Mutating an antibody Fv against a putative pre-16S rRNA nuclease

The target was a putative pre-16S rRNA nuclease from Bacillota, possibly a single domain of it, and its site combined loop, strand and helix. The binder was an antibody Fv. All structures and binding effects described here were predicted by computation, not measured.

Target sequence: MRIMGLDLGTRTIGVAVSDETGFIARGVETIRRKGLENDLNRLTELVEAEEVGQFVLGYPKNMNGSIGDRARASEEFKTILEERFPSIPVVLWDERLSTVAAEKVLIEADLQRKKRKKIIDMMAAVVILQNYLDSPRRK

Starting Fv: VH: QVQLQQSGPELVRPGASVKISCKASGYTLNVYWMNWVKQRPGQGLEWIGWILAVIGQTKYNEKFKGKATLTVDKSSSTAFMQLSSLTSEDSAVYFCATGHDFGLDYWGQGTTVTVSS VL: DIVMTQAAFSNPVTLGTSASISCRSSKSLLLSNGYSSLYWYLQRPGQSPQLLIYRASERYSGVPDRFSGSGSGTDFALRISRVEAEDVGVYYCGQALYGQLTFGTGTKLELK

Computed backbone of the complex, before any changes:
């Protein structure tokens, strides 16, 4: 069973998955959001294809640690995921700076701006998931 | 088909640093990660760490923190390992290795580092 | 930290007979899907390691069927039926479940 990392945005969902041992994350895709049911249908296809047994959902607190609108959106999406996938637990994971870290890496790789924009949310999901996999709290 | 080609043998003095390379072919940037493994003469395999090239993130075996530094040049698909403050304990063959879902299924040929006074 | 233990030498074997190599993990390698996350590698003299077995029992592509893995949780074995000269080398078990790669201490397969 694999772990799926999600970077929830207003227009996109970045998707990453672990290997079966939870050692390393890889990028899967950036879903362009087309309404909740379409989003969940695509996630269902990926969950089945990758044999996912856990979600890790980015939890973007404000930099001071307070809970803002983006973090509340993630809490709501956690509930939606639990309803759609009742056998798959969802972990909220603090992902402050994940998009910044992903963009910094892509700029250093000298990728064109258009290519950066298309893959940056997928790479943010990789950052979120890899940080979760590497955390002592994960065990 | 993934192939890993490592740089040639290194003879270095104690206290110096060495940087060895591992060039990957058959990989795409989006899935590139690289492990490094140490093997002293007549000894077993020790994992040093990995670098996830796509995001530049590293993880080290605690034993090798401060000894090894992992980097990547994405434009040339080449991973590097620098070993610092060399001692005779660092004399070994060093492998790069990678894989996906099957453990480490691709290995470089190894780079021998010899530290002698 | 997780420790992977192997005997340094197998019992010497005659060509064409069977060998068995054991590996013990200090922590369970059992995955939630029922497989155990244990790898077997062979390092022939002067060569890089090569992957033989994953998930404790699944042969990697191109590995002959005379290699078979067994065990679950903490105790594992690699069996080699009809040993050939090319099977000589050091066998390592490995794991990646606990945030690091750990190799077993290695078992050298010897011929009589």
């Amino acid at each position: 069973m694999r772990i799926m990392g999600l970077d929830l945005g207003t227009r996109t969902i970045g998707v990453a998955v672990s290997d079966e041992t939870g050692f390393i994350a890889r990028g899967v895709e950036t879903i362009r959001r087309k309404g909740l049911e379409n989003d969940l249908n695509r996630l269902t296809e990926l969950v089945e294809a990758e044999e996912v047994g856990q979600f890790v959902l980015g939890y973007p607190k404000n930099m001071n640690g307070s809970i803002g609108d983006r973090a509340r959106a993630s809490e709501e999406f956690k509930t939606i995921l639990e309803e759609r996938f009742p056998s798959i637990p969802v972990v909220l994971w603090d992902e402050r700076l994940s998009t910044v870290a992903a963009e910094k890496v892509l700029i250093e790789a000298d990728l064109q701006r258009k290519k950066r924009k298309k893959i940056i949310d997928m790479m943010a999901a990789v950052v979120i998931l890899q940080n979760y996999l590497d955390s002592p709290r994960r065990k | 088909q993934v192939q890993l080609q490592q740089s040639g043998p290194e003879l270095v003095r104690p206290g110096a640093s060495v940087k060895i390379s591992c060039k990957a072919s058959g990989y795409t940037l989006n899935v590139y990660w690289m492990n490094w493994v140490k093997q002293r003469p007549g000894q077993g395999l020790e994992w040093i760490g990995w670098i996830l090239a796509v995001i530049g993130q590293t993880k080290y075996n605690e034993k090798f923190k401060g000894k090894a530094t992992l980097t990547v040049d994405k434009s040339s698909s080449t991973a590097f390992m620098q070993l610092s403050s060399l001692t005779s304990e660092d004399s070994a063959v060093y492998f790069c290795a990678t894989g996906h879902d099957f453990g480490l299924d691709y290995w470089g040929q190894g780079t021998t580092v010899t530290v002698s006074s | 930290d997780i420790v992977m233990t192997q005997a340094a030498f197998s019992n010497p074997v005659t060509l064409g007979t069977s060998a068995s190599i054991s590996c013990r993990s200090s922590k369970s390698l059992l995955l939630s899907n029922g497989y155990s996350s244990l790898y077997w590698y062979l390092q022939r003299p002067g060569q890089s390691p090569q992957l033989l077995i994953y998930r404790a029992s699944e042969r990697y592509s191109g590995v002959p069927d005379r290699f078979s893995g067994s065990g679950s949780g903490t105790d594992f074995a690699l069996r080699i039926s009809r040993v050939e000269a090319e099977d000589v080398g050091v066998y390592y078990c490995g794991q990646a479940l606990y945030g690091q790669l750990t190799f077993g201490t290695g078992t050298k397969l010897e011929l009589k």

Residues are numbered sequentially along each chain, not by an antibody convention. In the starting complex, the target presented a hydrophobic loop patch (F23, I24), a charged region (R2, E20, R26) and a helical face (M123, V126, V127, Q130, D134). Heavy CDR-H2 lay against the helix, while CDR-H3 and the light chain met the charges. Each variant was made from, and compared with, the best design so far, called the baseline.

1. The heavy chain received Q to S at position 57 and H to E at position 100. Q57 had rested against target Q130, and H100 had packed against and hydrogen-bonded to target R26. Against the target, the pair made for a better predicted binder and became the baseline. S57 only grazed target D134, while E100 kept the R26 packing without the hydrogen bond. The pose shifted: heavy W33, W47 and W50 left target F23, heavy L52 and I55 reached target Q130, and heavy framework K74 formed a salt bridge with target E108. An acid plausibly suited the neighborhood of R26, but neither mutation was isolated.

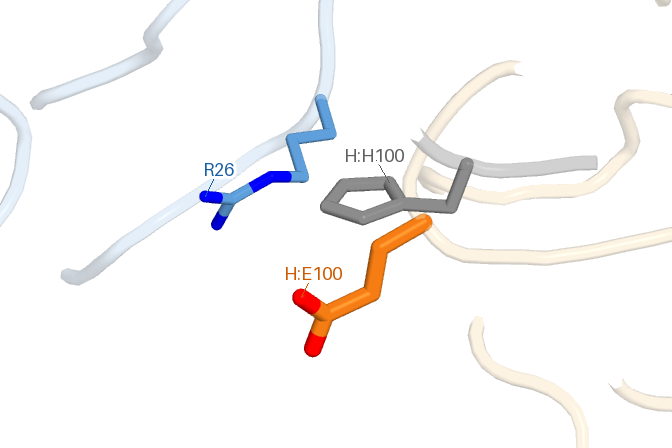
Heavy H to E at position 100 beside target R26, with the old side chain gray, the new one orange and the target blue. Throughout, dashed lines are the polar contacts of just the one model drawn; the text follows the consensus of the predictions, so the two can differ.

2. Heavy L to V at position 29 was paired with light S to L at position 37. L29 had made no steady target contact, and S37 had just brushed target T21. As a result of these mutations, predicted affinity decreased sharply, and the baseline stayed. No reliable pose emerged, and the sparse original contacts did not explain the loss.

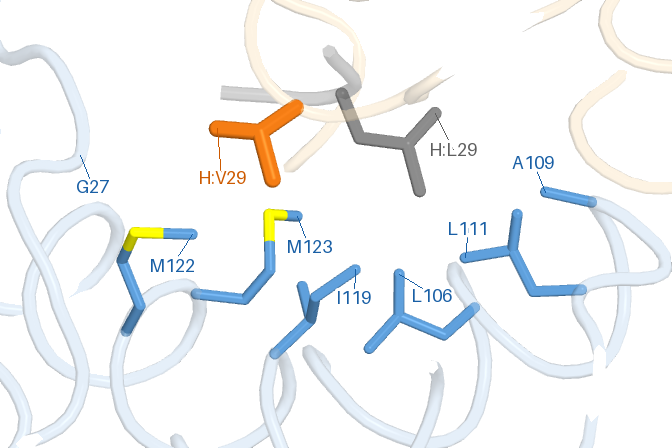
Heavy L to V at position 29, with target G27, A109 and M123.

3. Heavy L to Y at position 29 accompanied light R to H at position 55. L29 had lacked a steady partner, whereas R55, in CDR-L2, had formed salt bridges with target E20 and E51 while lying near the like-charged R2. For this variant, the interface was predicted to bind far worse, and it was dropped. Its contacts were uncertain. A mostly neutral histidine would probably forfeit the salt bridges, though the tyrosine may also have contributed.

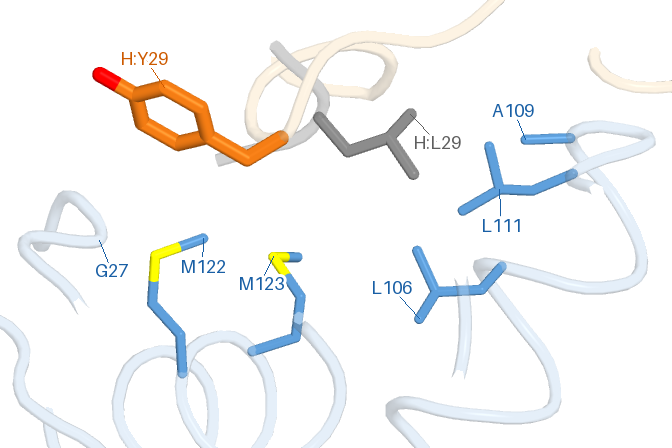
Heavy L to Y at position 29, with target G27, L106 and M122.

4. Light CDR-L1 received L to N at position 31 and S to A at position 32. L31 had leaned on target E20, and S32 had held no lasting contact. The binder bearing both was predicted to stick far worse than the baseline and was discarded. It could not be placed reliably. Polar asparagine may have been a poor substitute for leucine against the carbon stem of E20.

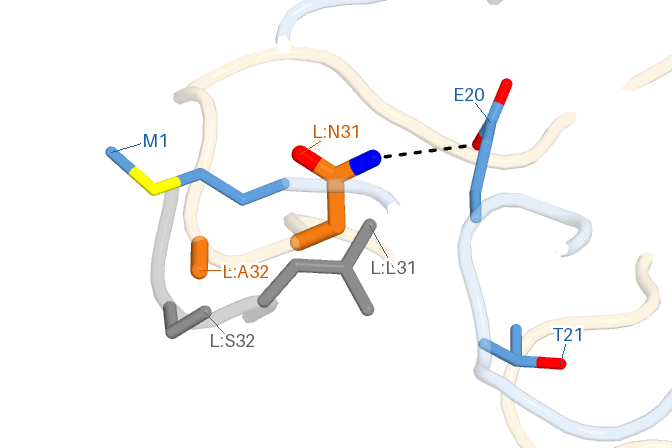
Light L to N at position 31 and S to A at position 32, with target M1, E20 and T21.

5. The lone mutation was heavy V to D at position 54, a CDR-H2 residue that had nestled against target M123 and V126. Checked in silico, it looked like a major downgrade and was not kept. No dependable pose was found. The likely cost was pressing a charge, which prefers water, against hydrophobic helix side chains.

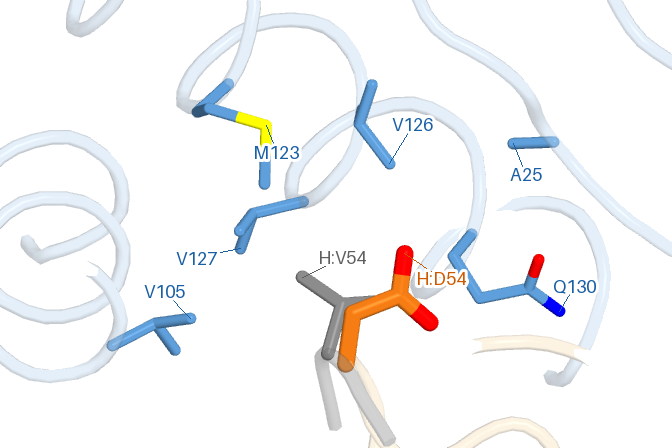
Heavy V to D at position 54, overlaid on the baseline pose, with target V105, M123 and V126.

6. The heavy chain received L to I at position 52 and V to T at position 54. L52 had touched target Q130, and V54 had touched M123 and V126. When modeled, the pair appeared to impair binding severely and was rejected. The binding geometry was unresolved. Threonine, like aspartate, brought polarity to a hydrophobic contact, a possible cause alongside isoleucine's different branching.

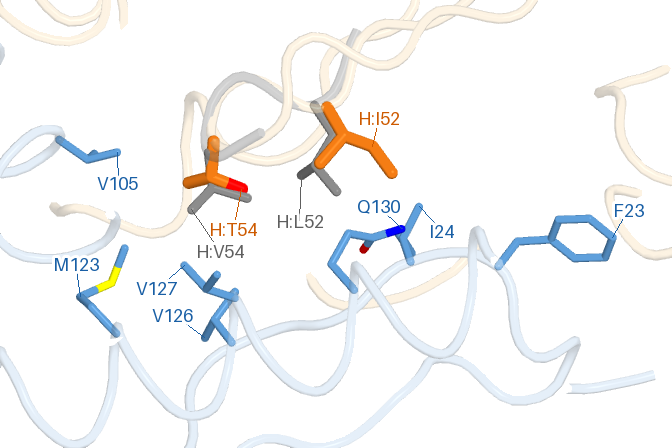
Heavy L to I at position 52 and V to T at position 54, overlaid on the baseline pose, with target M123, V126 and Q130.

7. Heavy E to A at position 100 trimmed the CDR-H3 side chain that had lain against target R26. Against the target, this made for a worse predicted binder, so glutamate stayed. No trustworthy pose resulted. Alanine presumably offered the arginine neither enough surface nor a complementary charge.

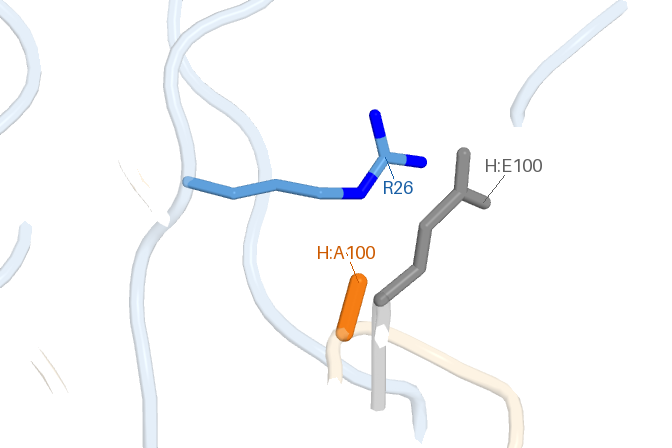
Heavy E to A at position 100, with target R26.

8. Heavy N to Q at position 30 came with light G to V at position 99. N30 had skimmed target R26 and M123, and G99, in CDR-L3, had skimmed F23. As a result of the pair, computed affinity fell steeply, and the baseline stood. New contacts could not be assigned. Valine may have crowded or strained a loop that accommodated glycine, but the faint original contacts settled nothing.

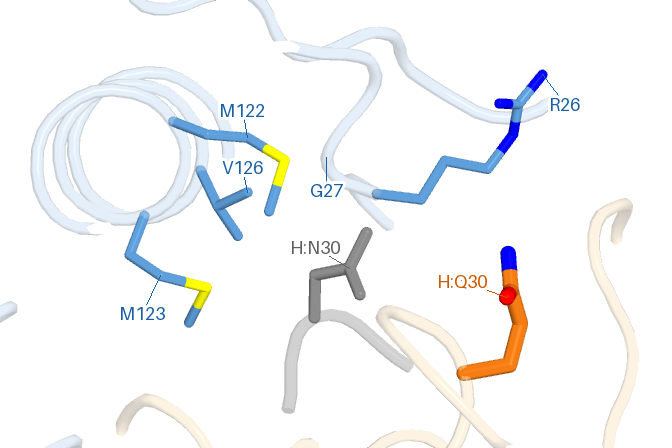
Heavy N to Q at position 30, overlaid on the baseline pose, with target R26, G27 and M123.

9. Heavy I to Y at position 55 joined light N to L at position 33 and light S to I at position 37. I55 had packed against target V127 and Q130, N33 had hydrogen-bonded to target E20, and S37 had grazed target T21. For this variant, the modeled interface bound much worse, and it was set aside. Its pose was uncertain. Leucine's side chain could not supply the hydrogen bond, and added bulk at the other positions may have compounded that loss.

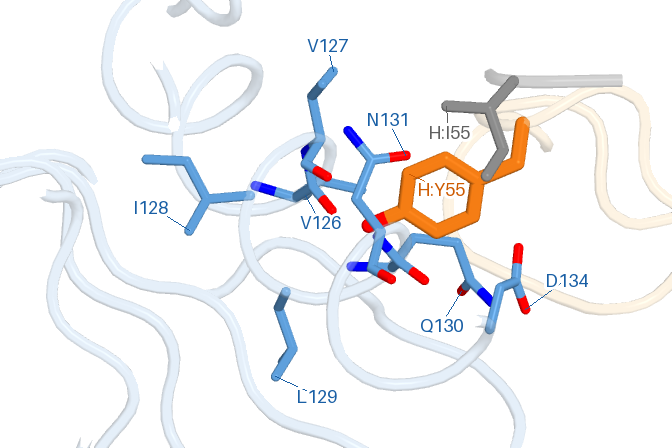
Heavy I to Y at position 55, overlaid on the baseline pose, with target V127, Q130 and N131.

10. Heavy CDR-H3 received E to D at position 100 and D to F at position 101. E100 had contacted target R26, while D101 had formed a salt bridge with target R2, touched D19 and sat near the like-charged E20. The binder bearing both was expected to stick far worse than the baseline and was abandoned. No convincing pose emerged. Removing the partner of R2 was a plausible cause, as was shortening the reach toward R26.

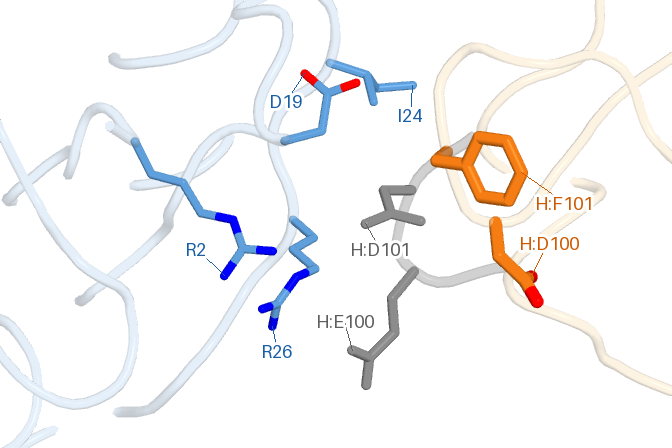
Heavy E to D at position 100 and D to F at position 101, with target R2, D19 and R26.

11. Heavy L to Y at position 52 replaced a side chain that had rested on target Q130. Checked in silico, it looked like a large downgrade, and leucine remained. The complex could not be modeled with confidence, but the aromatic ring was probably too bulky for this spot.

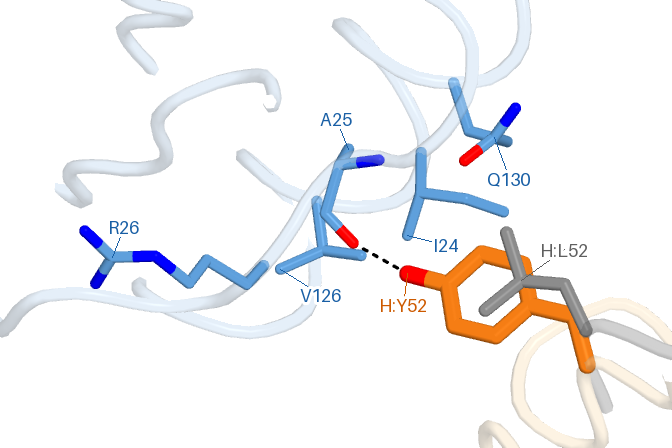
Heavy L to Y at position 52, with target I24, V126 and Q130.

12. Heavy S to Y at position 57 enlarged a residue that had scarcely reached target D134. When modeled, it appeared to leave binding about unaffected, so serine stayed. The tyrosine packed against target Q130 and D134 and hydrogen-bonded to D134. The pose shifted, returning heavy W33, W47 and W50 to target F23 but breaking the contacts of heavy I55, K74 and E100 with target Q130, E108 and R26, respectively. Gains and losses seemingly canceled.

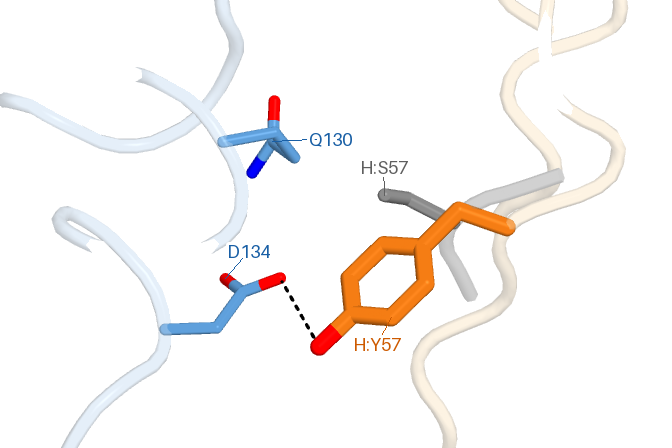
Heavy S to Y at position 57, with the baseline binder overlaid on the new pose beside target Q130 and D134.

13. Light Y to Q at position 98 changed a CDR-L3 residue that had only brushed target F23. Against the target, the mutation made for a better predicted binder and entered the baseline. Q98 packed against F23 and light N33 reached target M1, although heavy D101 now lay near the like charge of target D19. The slimmer, more flexible glutamine may have settled against F23 more easily.

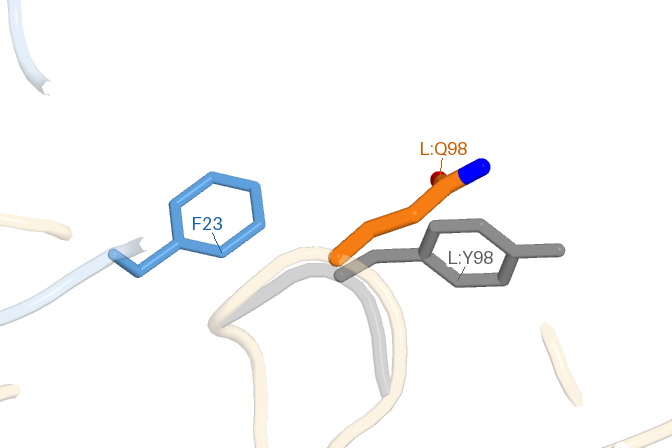
Light Y to Q at position 98, with target F23.

14. Light R to Y at position 55 replaced the arginine that had paired with target E20 and E51. As a result, predicted affinity decreased greatly, and arginine was retained. No reliable pose was obtained. This lone mutation supported the inference from variant 3 that the salt bridges outweighed any repulsion from target R2.

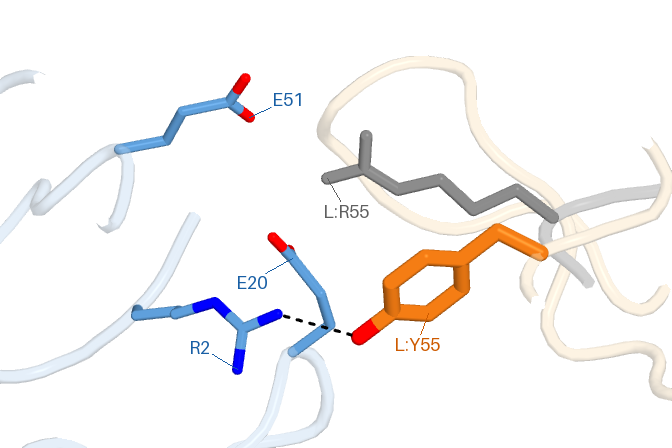
Light R to Y at position 55, with target R2, E20 and E51.

15. Heavy N to S at position 30 was combined with light L to P at position 31 and light G to D at position 99. In this baseline, N30 had touched target G27 and M123 and hydrogen-bonded to the G27 backbone. L31 had leaned on target E20, and G99 had grazed T21 and F23. For this variant, the interface was computed to bind far worse, and it was dropped. Its contacts were undetermined. Proline may have distorted CDR-L1, or aspartate may have been ill suited beside hydrophobic F23.

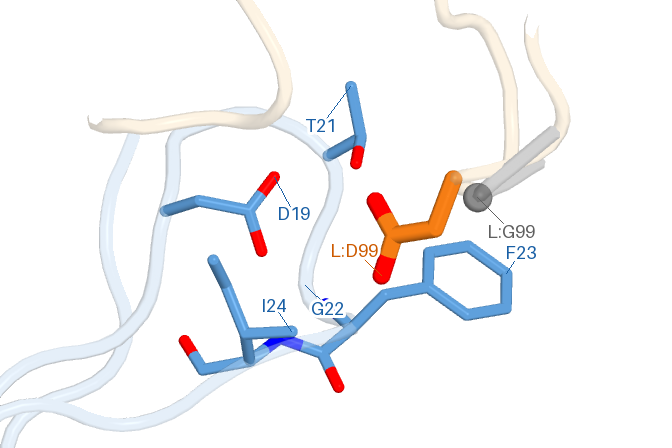
Light G to D at position 99, overlaid on the baseline pose, with target D19, T21 and F23.

16. Heavy L to K at position 52 and heavy I to L at position 55 came with light R to P at position 55. Both heavy residues had touched target Q130, I55 had also met N131, and light R55 had bridged to target E20 and E51. The binder bearing all three was predicted to stick much worse than the baseline and was rejected. No pose was dependable. Losing the arginine might have sufficed, though every replacement of heavy L52 had also accompanied a large predicted loss.

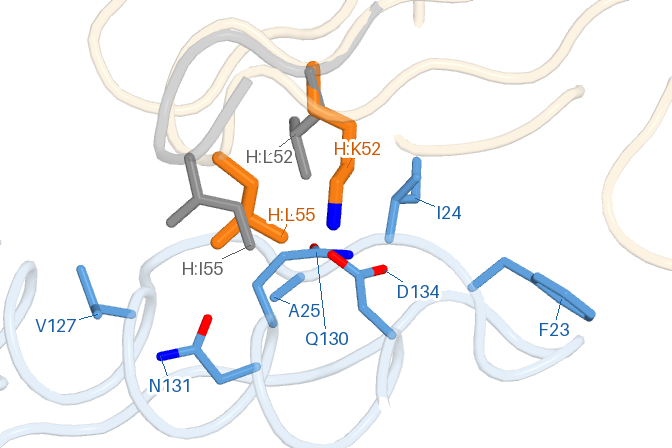
Heavy L to K at position 52 and I to L at position 55, overlaid on the baseline pose, with target I24, Q130 and N131.

17. Heavy N to V at position 30 and heavy I to A at position 55 accompanied light Y to H at position 35. N30 had engaged target G27 and M123, I55 had met target Q130 and N131, and Y35 had no steady contact. Checked in silico, the trio looked like an upgrade and became the baseline. V30 packed against target A109, A55 kept Q130, and H35 still had no steady partner. Heavy V31 gained target M123, heavy S57 gained Q130, heavy V54 traded V126 for V105, and light N33 left M1. Rearranged hydrophobic packing on the helices may have helped, but no single mutation could be credited.

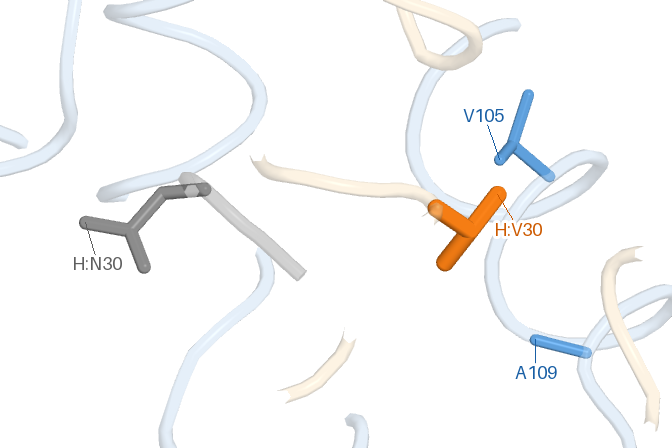
Heavy N to V at position 30, with the previous binder overlaid on the new pose beside target V105 and A109.

Variant 17 was the best design overall, carrying heavy V30, A55, S57 and E100 with light H35 and Q98. It was predicted to bind far better than the starting Fv, with moderate confidence in the modeled interface.

Final Fv: VH: QVQLQQSGPELVRPGASVKISCKASGYTLVVYWMNWVKQRPGQGLEWIGWILAVAGSTKYNEKFKGKATLTVDKSSSTAFMQLSSLTSEDSAVYFCATGEDFGLDYWGQGTTVTVSS VL: DIVMTQAAFSNPVTLGTSASISCRSSKSLLLSNGHSSLYWYLQRPGQSPQLLIYRASERYSGVPDRFSGSGSGTDFALRISRVEAEDVGVYYCGQALQGQLTFGTGTKLELK

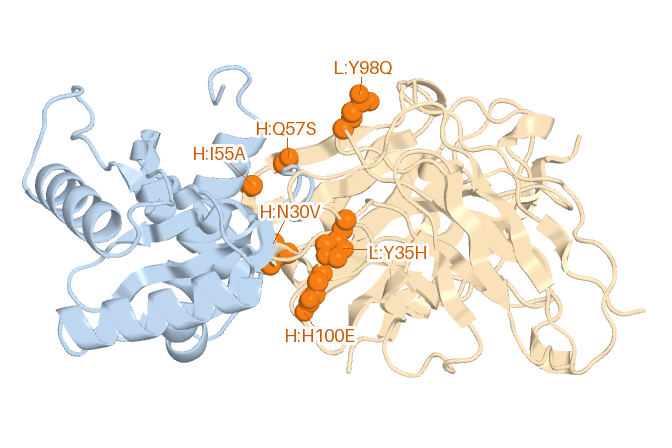
The whole final complex, with the target pale blue, the binder pale orange and side chains that differ from the start as orange spheres.

The predictions favored a binder that matched the target's charged region residue by residue: light R55 for E20 and E51, acidic heavy D101 for R2, and heavy E100 beside R26. Light L31 and N33 added packing and a hydrogen bond to target E20, although they, like heavy D101, were only mutated in combinations. Heavy W33, W50, L52 and F102 covered target I24, and F102 also reached F23. Glutamine was favored over tyrosine at light position 98, though its F23 packing was not evident in the final model.

Along the helices, the predictions favored compact nonpolar side chains: heavy V30, V31, V54 and A55 met target A109, M123, V105 and Q130, respectively. Heavy K74 paired with target E108, and heavy S57 hydrogen-bonded to D134 from a position that also tolerated tyrosine. The clearest things to avoid were losing the arginine at light position 55, an acid at heavy position 54, a bulky ring at heavy position 52 and truncation of heavy E100. Less certainly, the combined mutations argued for keeping heavy L29 and the small light S37 and G99.